Researcher: The target is an ArdC-like ssDNA-binding domain-containing protein from Aliarcobacter butzleri.

Target sequence: MANVVELYLEAVEETVKGISVKGVNKPINGESSREYKGLNSLILFNAIAQNKFDSNKFYSQASLNSEESAYEIKSGEKGIMLFSSKLVETGEVRTKKNSTETYRVQERKLSYYYVFNENQIQLRKGNVA

Starting antibody Fv, numbered sequentially along each chain: VH: EVQLQQSGPELVKPGASVKVSCKASGYTFTNGTMYWVKQNHGESLEWIAYIYTEDDEIFYNQKFQGKATVTLDKSSSTAFMHLNSLTSEDSAVYYCARLYRGRAFWGQGTLVTVSA VL: QAVVTQESALTTSPGETVTLTCRSSTGAANPEHRFNWVQEKPDHLFSGLIGVRGKRLPGVPARFSGSLTGDKAVLTITGAQTEDEAIYFCALKNGGNRVFGGGTKLTVL

Modelled complex:
């Protein structure tokens, strides 16, 4: 079972091998319009080139699986693995130095998730499930 | 039975911060979409943020960028919203809401009053 | 940015059919636009009625229905009840953007 750190290092190696960034619109999250940064941006540039996508918009699997999504993933399409460093609550509560005030402890966790290009998705049929 | 229980009302001075909690019970916290909504004076609603709890992807309304910060504690099925640098314009009722398996659930609201 | 417009107030009587409308400033029913309806009863009691797919949510009385007609979303209450006196909000989902309408206060006399 590969852990997230191993998957991250593999993605770095594959991205370094395949870097080519020429006159291509920067990849964005299609829902938020925010640009992807760092390794994720490079992964998606490579994905656009390799798959000949004509869109720079990507949608997360979680967003596409949500009940509110107007879109669904086309049959047979594979997601592109991206990485996230997110602040999460640990559940631990500590007392501030020299105080009776408490705070909840947070930590950064590295995780992975999947996205799909706009070319890999389609509008869901009607308002009926 | 699904319930969203929010923390109690807050009365604070300008410049302070508050943290509103929203505890979910009765369903798996890892699936669905969670929302934070502001109800302004005059009954209008504005969304603040939403979270896909499957992968903790968080989306903020641009108006609330820098004002609100949302975090999750999945072990306790609790979402938190931190509001910083409060002004009188932040006085409102704040709701968490969840869409899960076709059902929409709303918290009872948390009144935040910012008073000099 | 989109603006969602609703009637500010409507009055009906028990047993009457009433329609509430919701219109987006960005135009007619775009296949990417999703509307949903939420009810606020006194003391900030919010309940979802119609989901973004246009379907009545589980547990919602059958008298409530949602539709798209031309350039607007419509909430219909067939045979209004006195307990339906509430504020009804329409919300538009357009990609990652969500906008609430101003709400329609429905009075049932």
């Amino acid at each position: 079972m590969a852990n997230v750190v191993e998957l991250y290092l593999e993605a770095v190696e594959e991205t370094v091998k395949g870097i080519s960034v020429k006159g291509v619109n920067k990849p964005i999250n299609g829902e938020s319009s925010r640009e992807y940064k760092g390794l994720n941006s490079l992964i998606l540039f490579n994905a656009i080139a390799q798959n000949k996508f004509d869109s720079n918009k990507f949608y997360s699997q979680a967003s596409l699986n949500s009940e509110e999504s107007a879109y669904e993933i086309k049959s047979g399409e594979k997601g592109i693995m991206l990485f996230s460093s997110k602040l999460v609550e640990t559940g631990e509560v500590r007392t501030k130095k020299n105080s009776t005030e408490t705070y909840r402890v947070q930590e950064r966790k590295l995780s992975y998730y999947y996205v799909f290009n706009e070319n890999q998705i389609q509008l869901r049929k009607g308002n009926v499930a | 039975e699904v319930q969203l229980q929010q923390s109690g009302p807050e009365l604070v001075k300008p410049g302070a911060s508050v943290k509103v909690s929203c505890k979910a019970s009765g369903y798996t916290f890892t699936n669905g979409t969670m929302y934070w909504v502001k109800q302004n004076h005059g009954e209008s609603l504005e969304w603040i943020a939403y979270i896909y709890t499957e992968d903790d992807e968080i989306f903020y309304n641009q108006k609330f960028q820098g004002k609100a910060t949302v975090t999750l504690d999945k072990s306790s099925s609790t979402a938190f919203m931190h509001l910083n640098s409060l002004t009188s314009e932040d006085s409102a009722v704040y709701y968490c809401a969840r869409l899960y398996r076709g059902r929409a659930f709303w918290g009872q609201g948390t009144l935040v009053t910012v008073s000099a | 940015q989109a603006v969602v417009t609703q009637e500010s107030a409507l009055t009906t009587s028990p047993g009457e059919t009433v329609t509430l409308t919701c219109r987006s400033s960005t135009g007619a029913a775009n296949p990417e636009h999703r509307f949903n309806w939420v009810q606020e009863k006194p003391d900030h009691l919010f309940s979802g009625l119609i989901g973004v797919r246009g379907k009545r949510l589980p547990g919602v009385p059958a008298r409530f229905s949602g539709s798209l007609t031309g350039d607007k979303a419509v909430l219909t209450i067939t045979g209004a009840q006195t307990e339906d006196e509430a504020i009804y909000f329409c919300a538009l989902k357009n990609g990652g953007n969500r906008v609430f309408g101003g709400g329609t206060k429905l009075t049932v006399l």

Modeller: Every structure and binding outcome we discuss is computed rather than measured.

Researcher: If we make VH Y52D + VL V52P + VL G95D, do we lose affinity?

Modeller: Yes, predicted affinity falls sharply. VH Y52 hydrogen-bonds to target E31 and lies against A62, S63 and S66, while VL V52 touches target E68. The mutant has no reliable placement. Swapping the ring for an acid near target E31 may contribute, though no change is isolated.

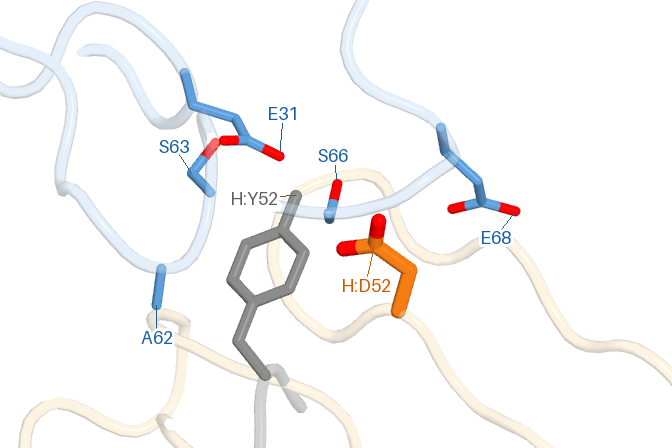
VH Y52D overlaid on the earlier pose near target E31, A62, S63 and S66, with the old side chain gray, the new orange and target residues blue. The close-ups each come from a single predicted structure, whose polar contacts are dashed; the discussion ignores those that don't recur across predictions.

Researcher: True or false: VH Y52R + VH D55V + VH R101H strengthens binding.

Modeller: False; modelled binding gets far weaker. Beforehand, VH D55 only grazes the target, and VH R101 bonds through its backbone to target E67. The new arrangement is uncertain, but losing the tyrosine is again a suspect.

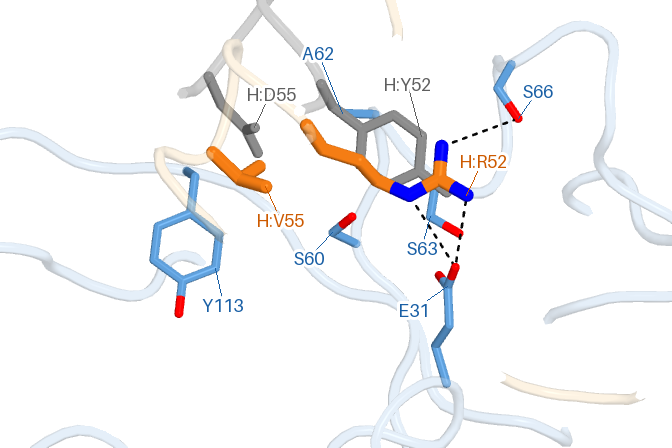
VH Y52R + VH D55V near target E31, S60, A62 and Y113.

Researcher: If the binder carried VH D55N + VH D56E + VL E32R, would binding get stronger?

Modeller: Yes, much stronger in the prediction. VH N55 now rests against target Y113. VH E56 trades a backbone hydrogen bond to target K86 for packing and a salt bridge, plausibly because glutamate reaches farther than aspartate. VL R32 keeps the hydrogen bond to target Y71 but loses the packing. All three carry forward in the best design so far.

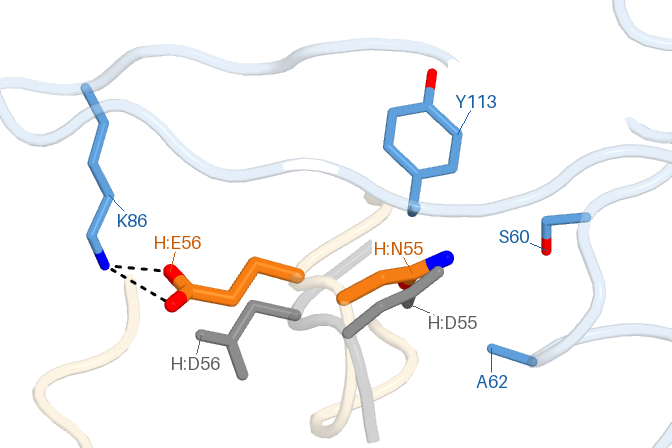
VH D55N + VH D56E near target K86 and Y113.

Researcher: With VH E56R + VL V52A + VL R53L, is binding tightened or loosened?

Modeller: Seemingly neither, as modelled, so these are left behind. VH R56 gives up the bridge to target K86 and touches V88, near the like-charged K109. VL A52 still meets target E68, and VL L53 packs against target E67 instead of bonding to its backbone. Removing repulsion with target R124 and gaining a bridge from VH K19 to target E89 may offset the losses.

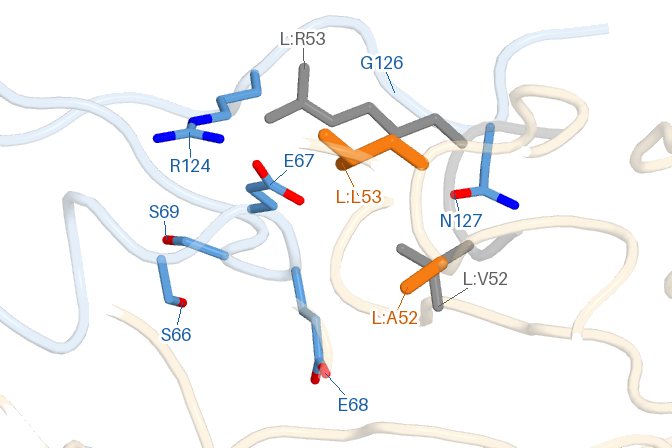
VL R53L + VL V52A near target E67, E68 and R124.

Researcher: Which direction does binding move with VH Y50R + VH F59P + VH G102S?

Modeller: Steeply downward in the prediction, with no dependable pose. VH Y50 hydrogen-bonds to target E31, and VH F59 covers target E31 and S32. Removing both rings probably strips support from that loop, and proline may distort the binder's backbone.

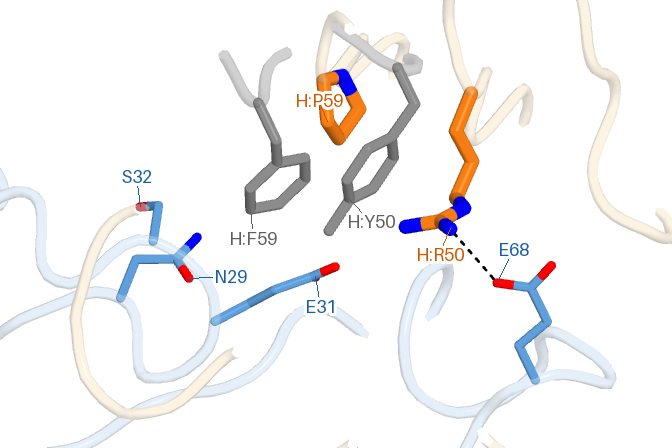
VH F59P + VH Y50R near target N29, E31 and S32.

Researcher: Any binding penalty from VH G102N + VL R34T + VL R98K?

Modeller: None; it's a predicted bonus, and this becomes the best design so far. VL T34 retains contact with target A70 and adds a hydrogen bond to the E68 backbone, suggesting that a short polar side chain fits here. VH N102 preserves the backbone bond to target E67, and VL K98 the salt bridge to target E68. Elsewhere, VL K93 gains a bridge to target E31, and VL R53 meets target N127. The credit belongs to the set.

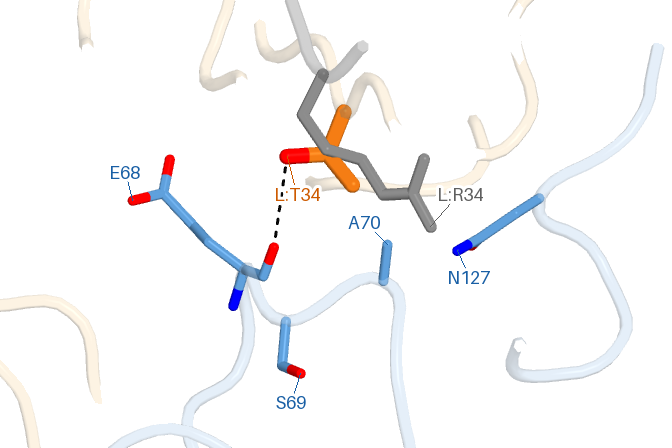
VL R34T near target E68, S69 and A70.

Researcher: If we make VH Y52L + VH Y100M + VL R32I, do we lose affinity?

Modeller: Yes, computed affinity falls a long way, and the placement becomes unreliable. Leucine cannot supply the hydrogen bonds VH Y52 now makes to target E31 and S63. VL R32, which leans on target Y71, may also matter; VH Y100 only brushes target E67.

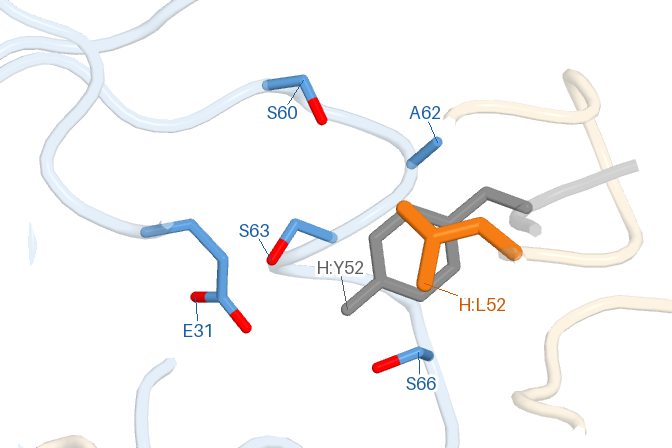
VH Y52L near target E31, A62, S63 and S66.

Researcher: True or false: VH Y52H + VH E56Q + VH F59E strengthens binding.

Modeller: False; predicted binding gets much weaker. Without a trustworthy pose, I can only infer why. Histidine is shorter than tyrosine, glutamine cannot form the salt bridge to target K86, and VH E59 would put an acid beside target E31.

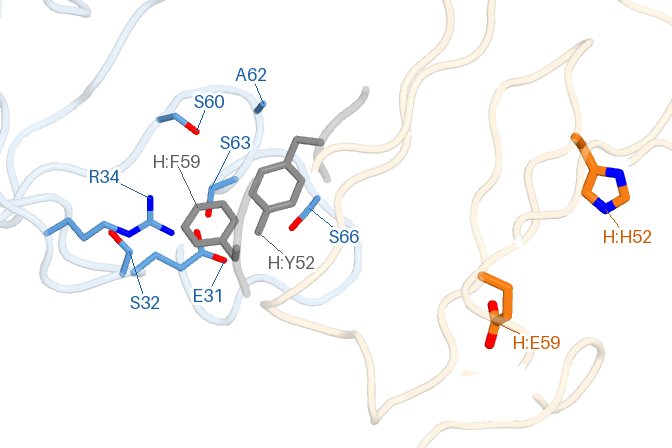
VH Y52H + VH F59E overlaid on the earlier pose near target E31, S32 and S63.

Researcher: If the binder carried VH F59T + VH L99H + VL P31W, would binding get stronger?

Modeller: No, it is expected to weaken instead. VH T59 hardly reaches target E31 and S32, which phenylalanine covers. VH H99 keeps target E68 but loses E67. VL W31 retains target L123 and adds V128, yet loses the backbone bond to N127. VH E57 also ends up near target E31, where like charges may repel.

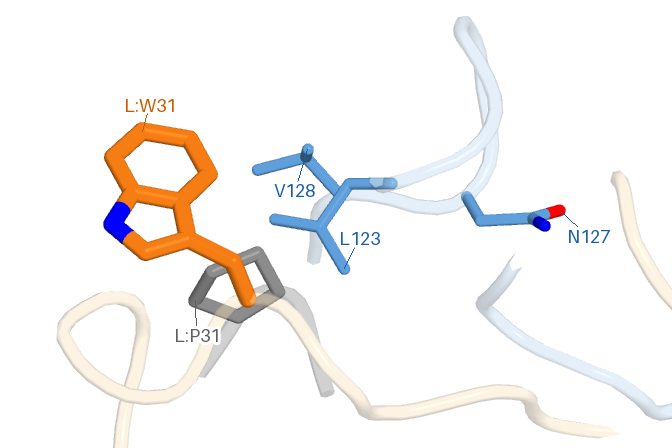
VL P31W near target L123, N127 and V128.

Researcher: With VH E54I + VH F59Y + VL N30S, is binding tightened or loosened?

Modeller: Greatly loosened, by the look of the prediction. VH I54 largely loses contact with target A62. VH Y59 keeps the ring's packing and bonds to target N29, but VH E57 loses its own bond there. VH L99 slips off target E67, and VL R53 off target N127. VL position 30 has no lasting contact either way. These modest shifts don't fully explain so large a drop.

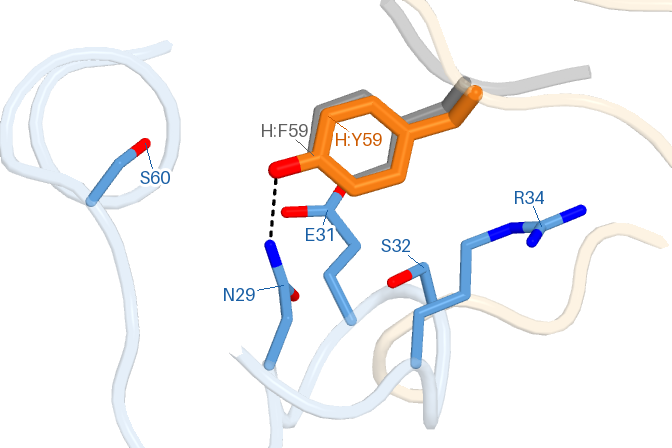
VH F59Y near target N29, E31 and S32.

Researcher: Which direction does binding move with VH R101K + VL K93Y + VL G96Q?

Modeller: Far downward, as computed. VH K101 keeps the backbone bond to target E67. VL Y93 still touches target E68 but forfeits the salt bridge to E31. VL Q96 exchanges a backbone bond with target E31 for packing there and a bond to the G30 backbone. Poorer pairing with target E31 may be responsible, along with contacts lost elsewhere to target E67, S69 and A70.

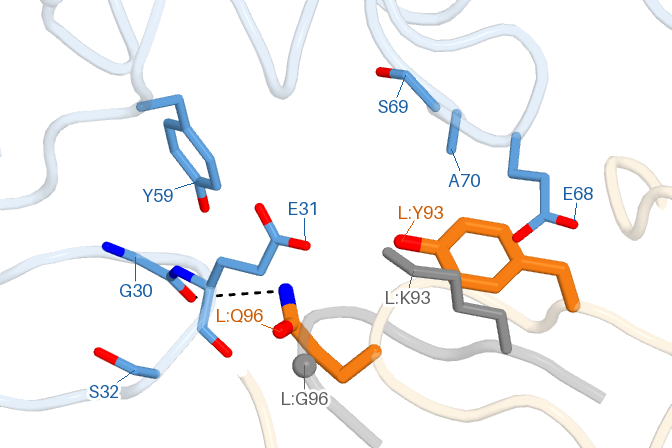
VL K93Y + VL G96Q near target G30, E31 and E68.

Researcher: Any binding penalty from VL A29I + VL N30T + VL G95K?

Modeller: None predicted, and no bonus either, so the changes aren't kept. VL positions 29 and 30 have no steady hold before or after. VL K95 approaches the like-charged target K57, whereas glycine skims target E31. VL R53 gains a bridge to target E67 but loses S69 and N127, and VL F35 gains target V128 while VL P31 loses target L123. These trades may cancel.

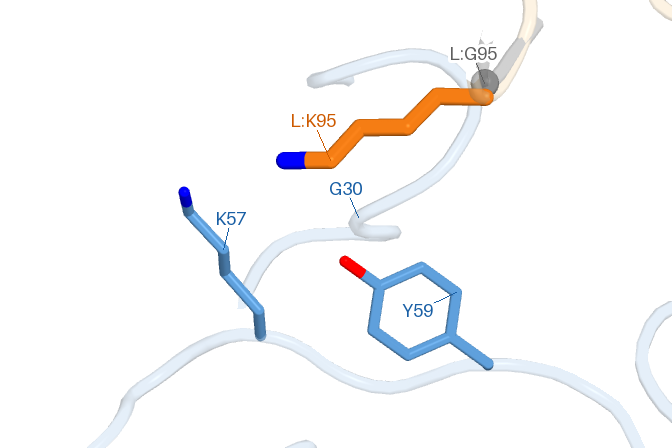
VL G95K near target G30, K57 and Y59.

Researcher: If we make VH Y35K + VH N102K + VL R53T, do we lose affinity?

Modeller: Yes, modelled affinity falls heavily, and no convincing pose emerges. Beforehand, VH Y35 hydrogen-bonds to target E68, the VH N102 backbone to target E67, and VL R53 to the backbones of target E67 and S69. Extra lysines apparently don't guarantee a fit against this acidic loop.

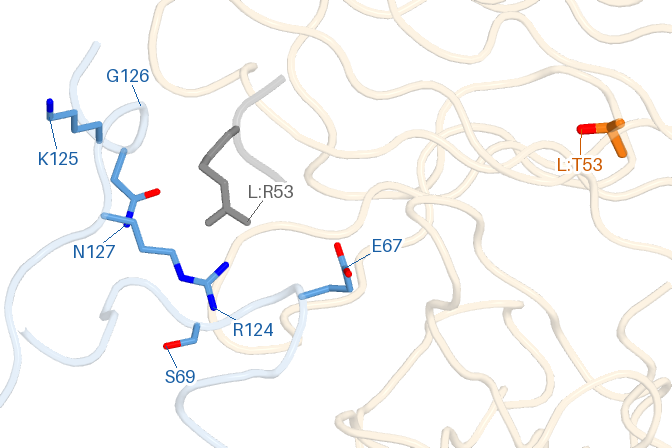
VL R53T overlaid on the earlier pose near target E67, S69 and R124.

Researcher: True or false: VH Y50R + VH Y52Q + VL R53N strengthens binding.

Modeller: False; computed binding gets far weaker, and the new contacts are unclear. Both tyrosines pack against and hydrogen-bond to target E31, and flexible polar replacements may lack the shape for that. Asparagine probably also lacks the reach of VL R53 toward target R124, G126 and N127.

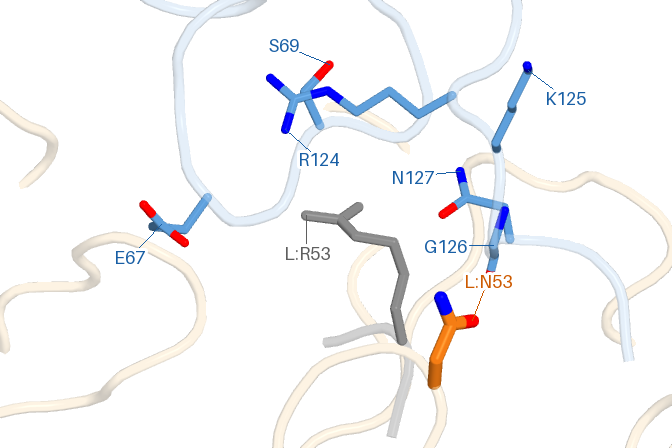
VL R53N near target E67, S69, R124 and N127.

Researcher: If the binder carried VH Y52I + VL N36P + VL G95P, would binding get stronger?

Modeller: No, it is predicted to weaken severely, with no settled placement. Isoleucine lacks the hydroxyl of VH Y52, and proline removes the VL N36 amide at a position that bonds to target E68. Either proline could also strain the backbone.

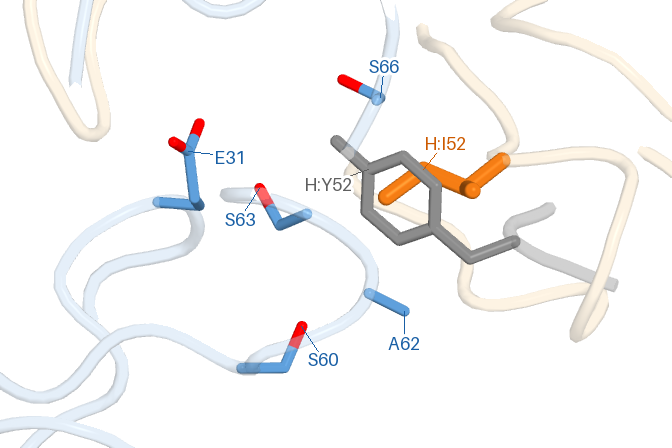
VH Y52I near target E31, A62, S63 and S66.

Researcher: With VH Y50S + VL T34G + VL G95S, is binding tightened or loosened?

Modeller: Much loosened, going by the prediction, and the pose is in doubt. Serine is probably too short to replace VH Y50 against target E31. Glycine removes the side chain of VL T34, which contacts target A70 and the E68 backbone. VL G95 has little contact to lose.

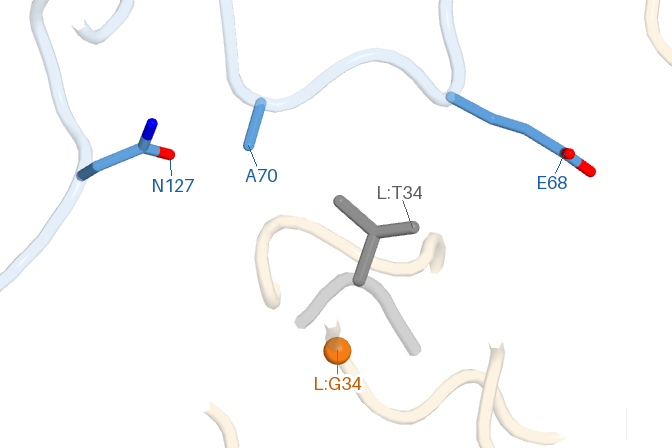
VL T34G near target E68, A70 and N127.

Researcher: Which design is best overall?

Modeller: The one carrying VH D55N + VH D56E + VH G102N + VL E32R + VL R34T + VL R98K. It is predicted to bind far better than the start, with moderate confidence in its interface.

Its sequence: VH: EVQLQQSGPELVKPGASVKVSCKASGYTFTNGTMYWVKQNHGESLEWIAYIYTENEEIFYNQKFQGKATVTLDKSSSTAFMHLNSLTSEDSAVYYCARLYRNRAFWGQGTLVTVSA VL: QAVVTQESALTTSPGETVTLTCRSSTGAANPRHTFNWVQEKPDHLFSGLIGVRGKRLPGVPARFSGSLTGDKAVLTITGAQTEDEAIYFCALKNGGNKVFGGGTKLTVL

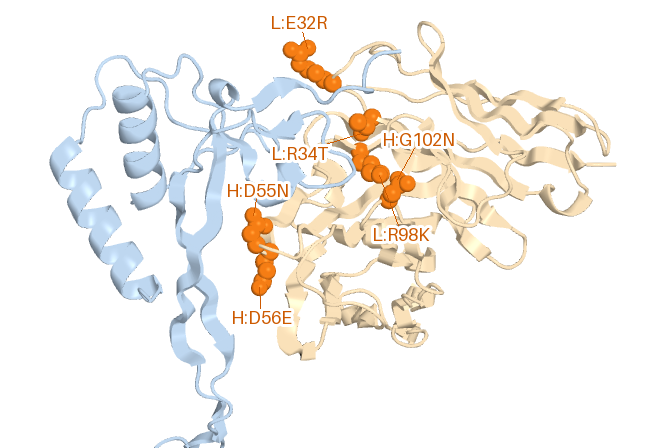
The whole final complex, with the target pale blue, the binder pale orange and side chains that differ from the start as orange spheres.

Researcher: What does this target want from a binder?

Modeller: The predictions favor surrounding two acidic loop sites, target E31 and target E67 with E68. The first takes rings that also hydrogen-bond at VH Y50 and VH Y52, phenylalanine packing at VH F59, a positive charge at VL K93 and the backbone of VL G96. The second takes hydrogen bonds from VH Y35, VL T34 and VL N36, a positive charge at VL K98, aliphatic packing at VH L99 and backbone bonds from VH positions 101 and 102.

Beyond those, the favored design pairs VH E56 with target K86 and VH N55 with target Y113, although VH position 56 and VL positions 52 and 53 tolerate a joint replacement.

Because the changes come in groups, individual preferences remain inferences. Still, the predictions argue against replacing VH Y50, VH Y52 or VH F59, removing the charge of VL K93, or introducing prolines at the interface.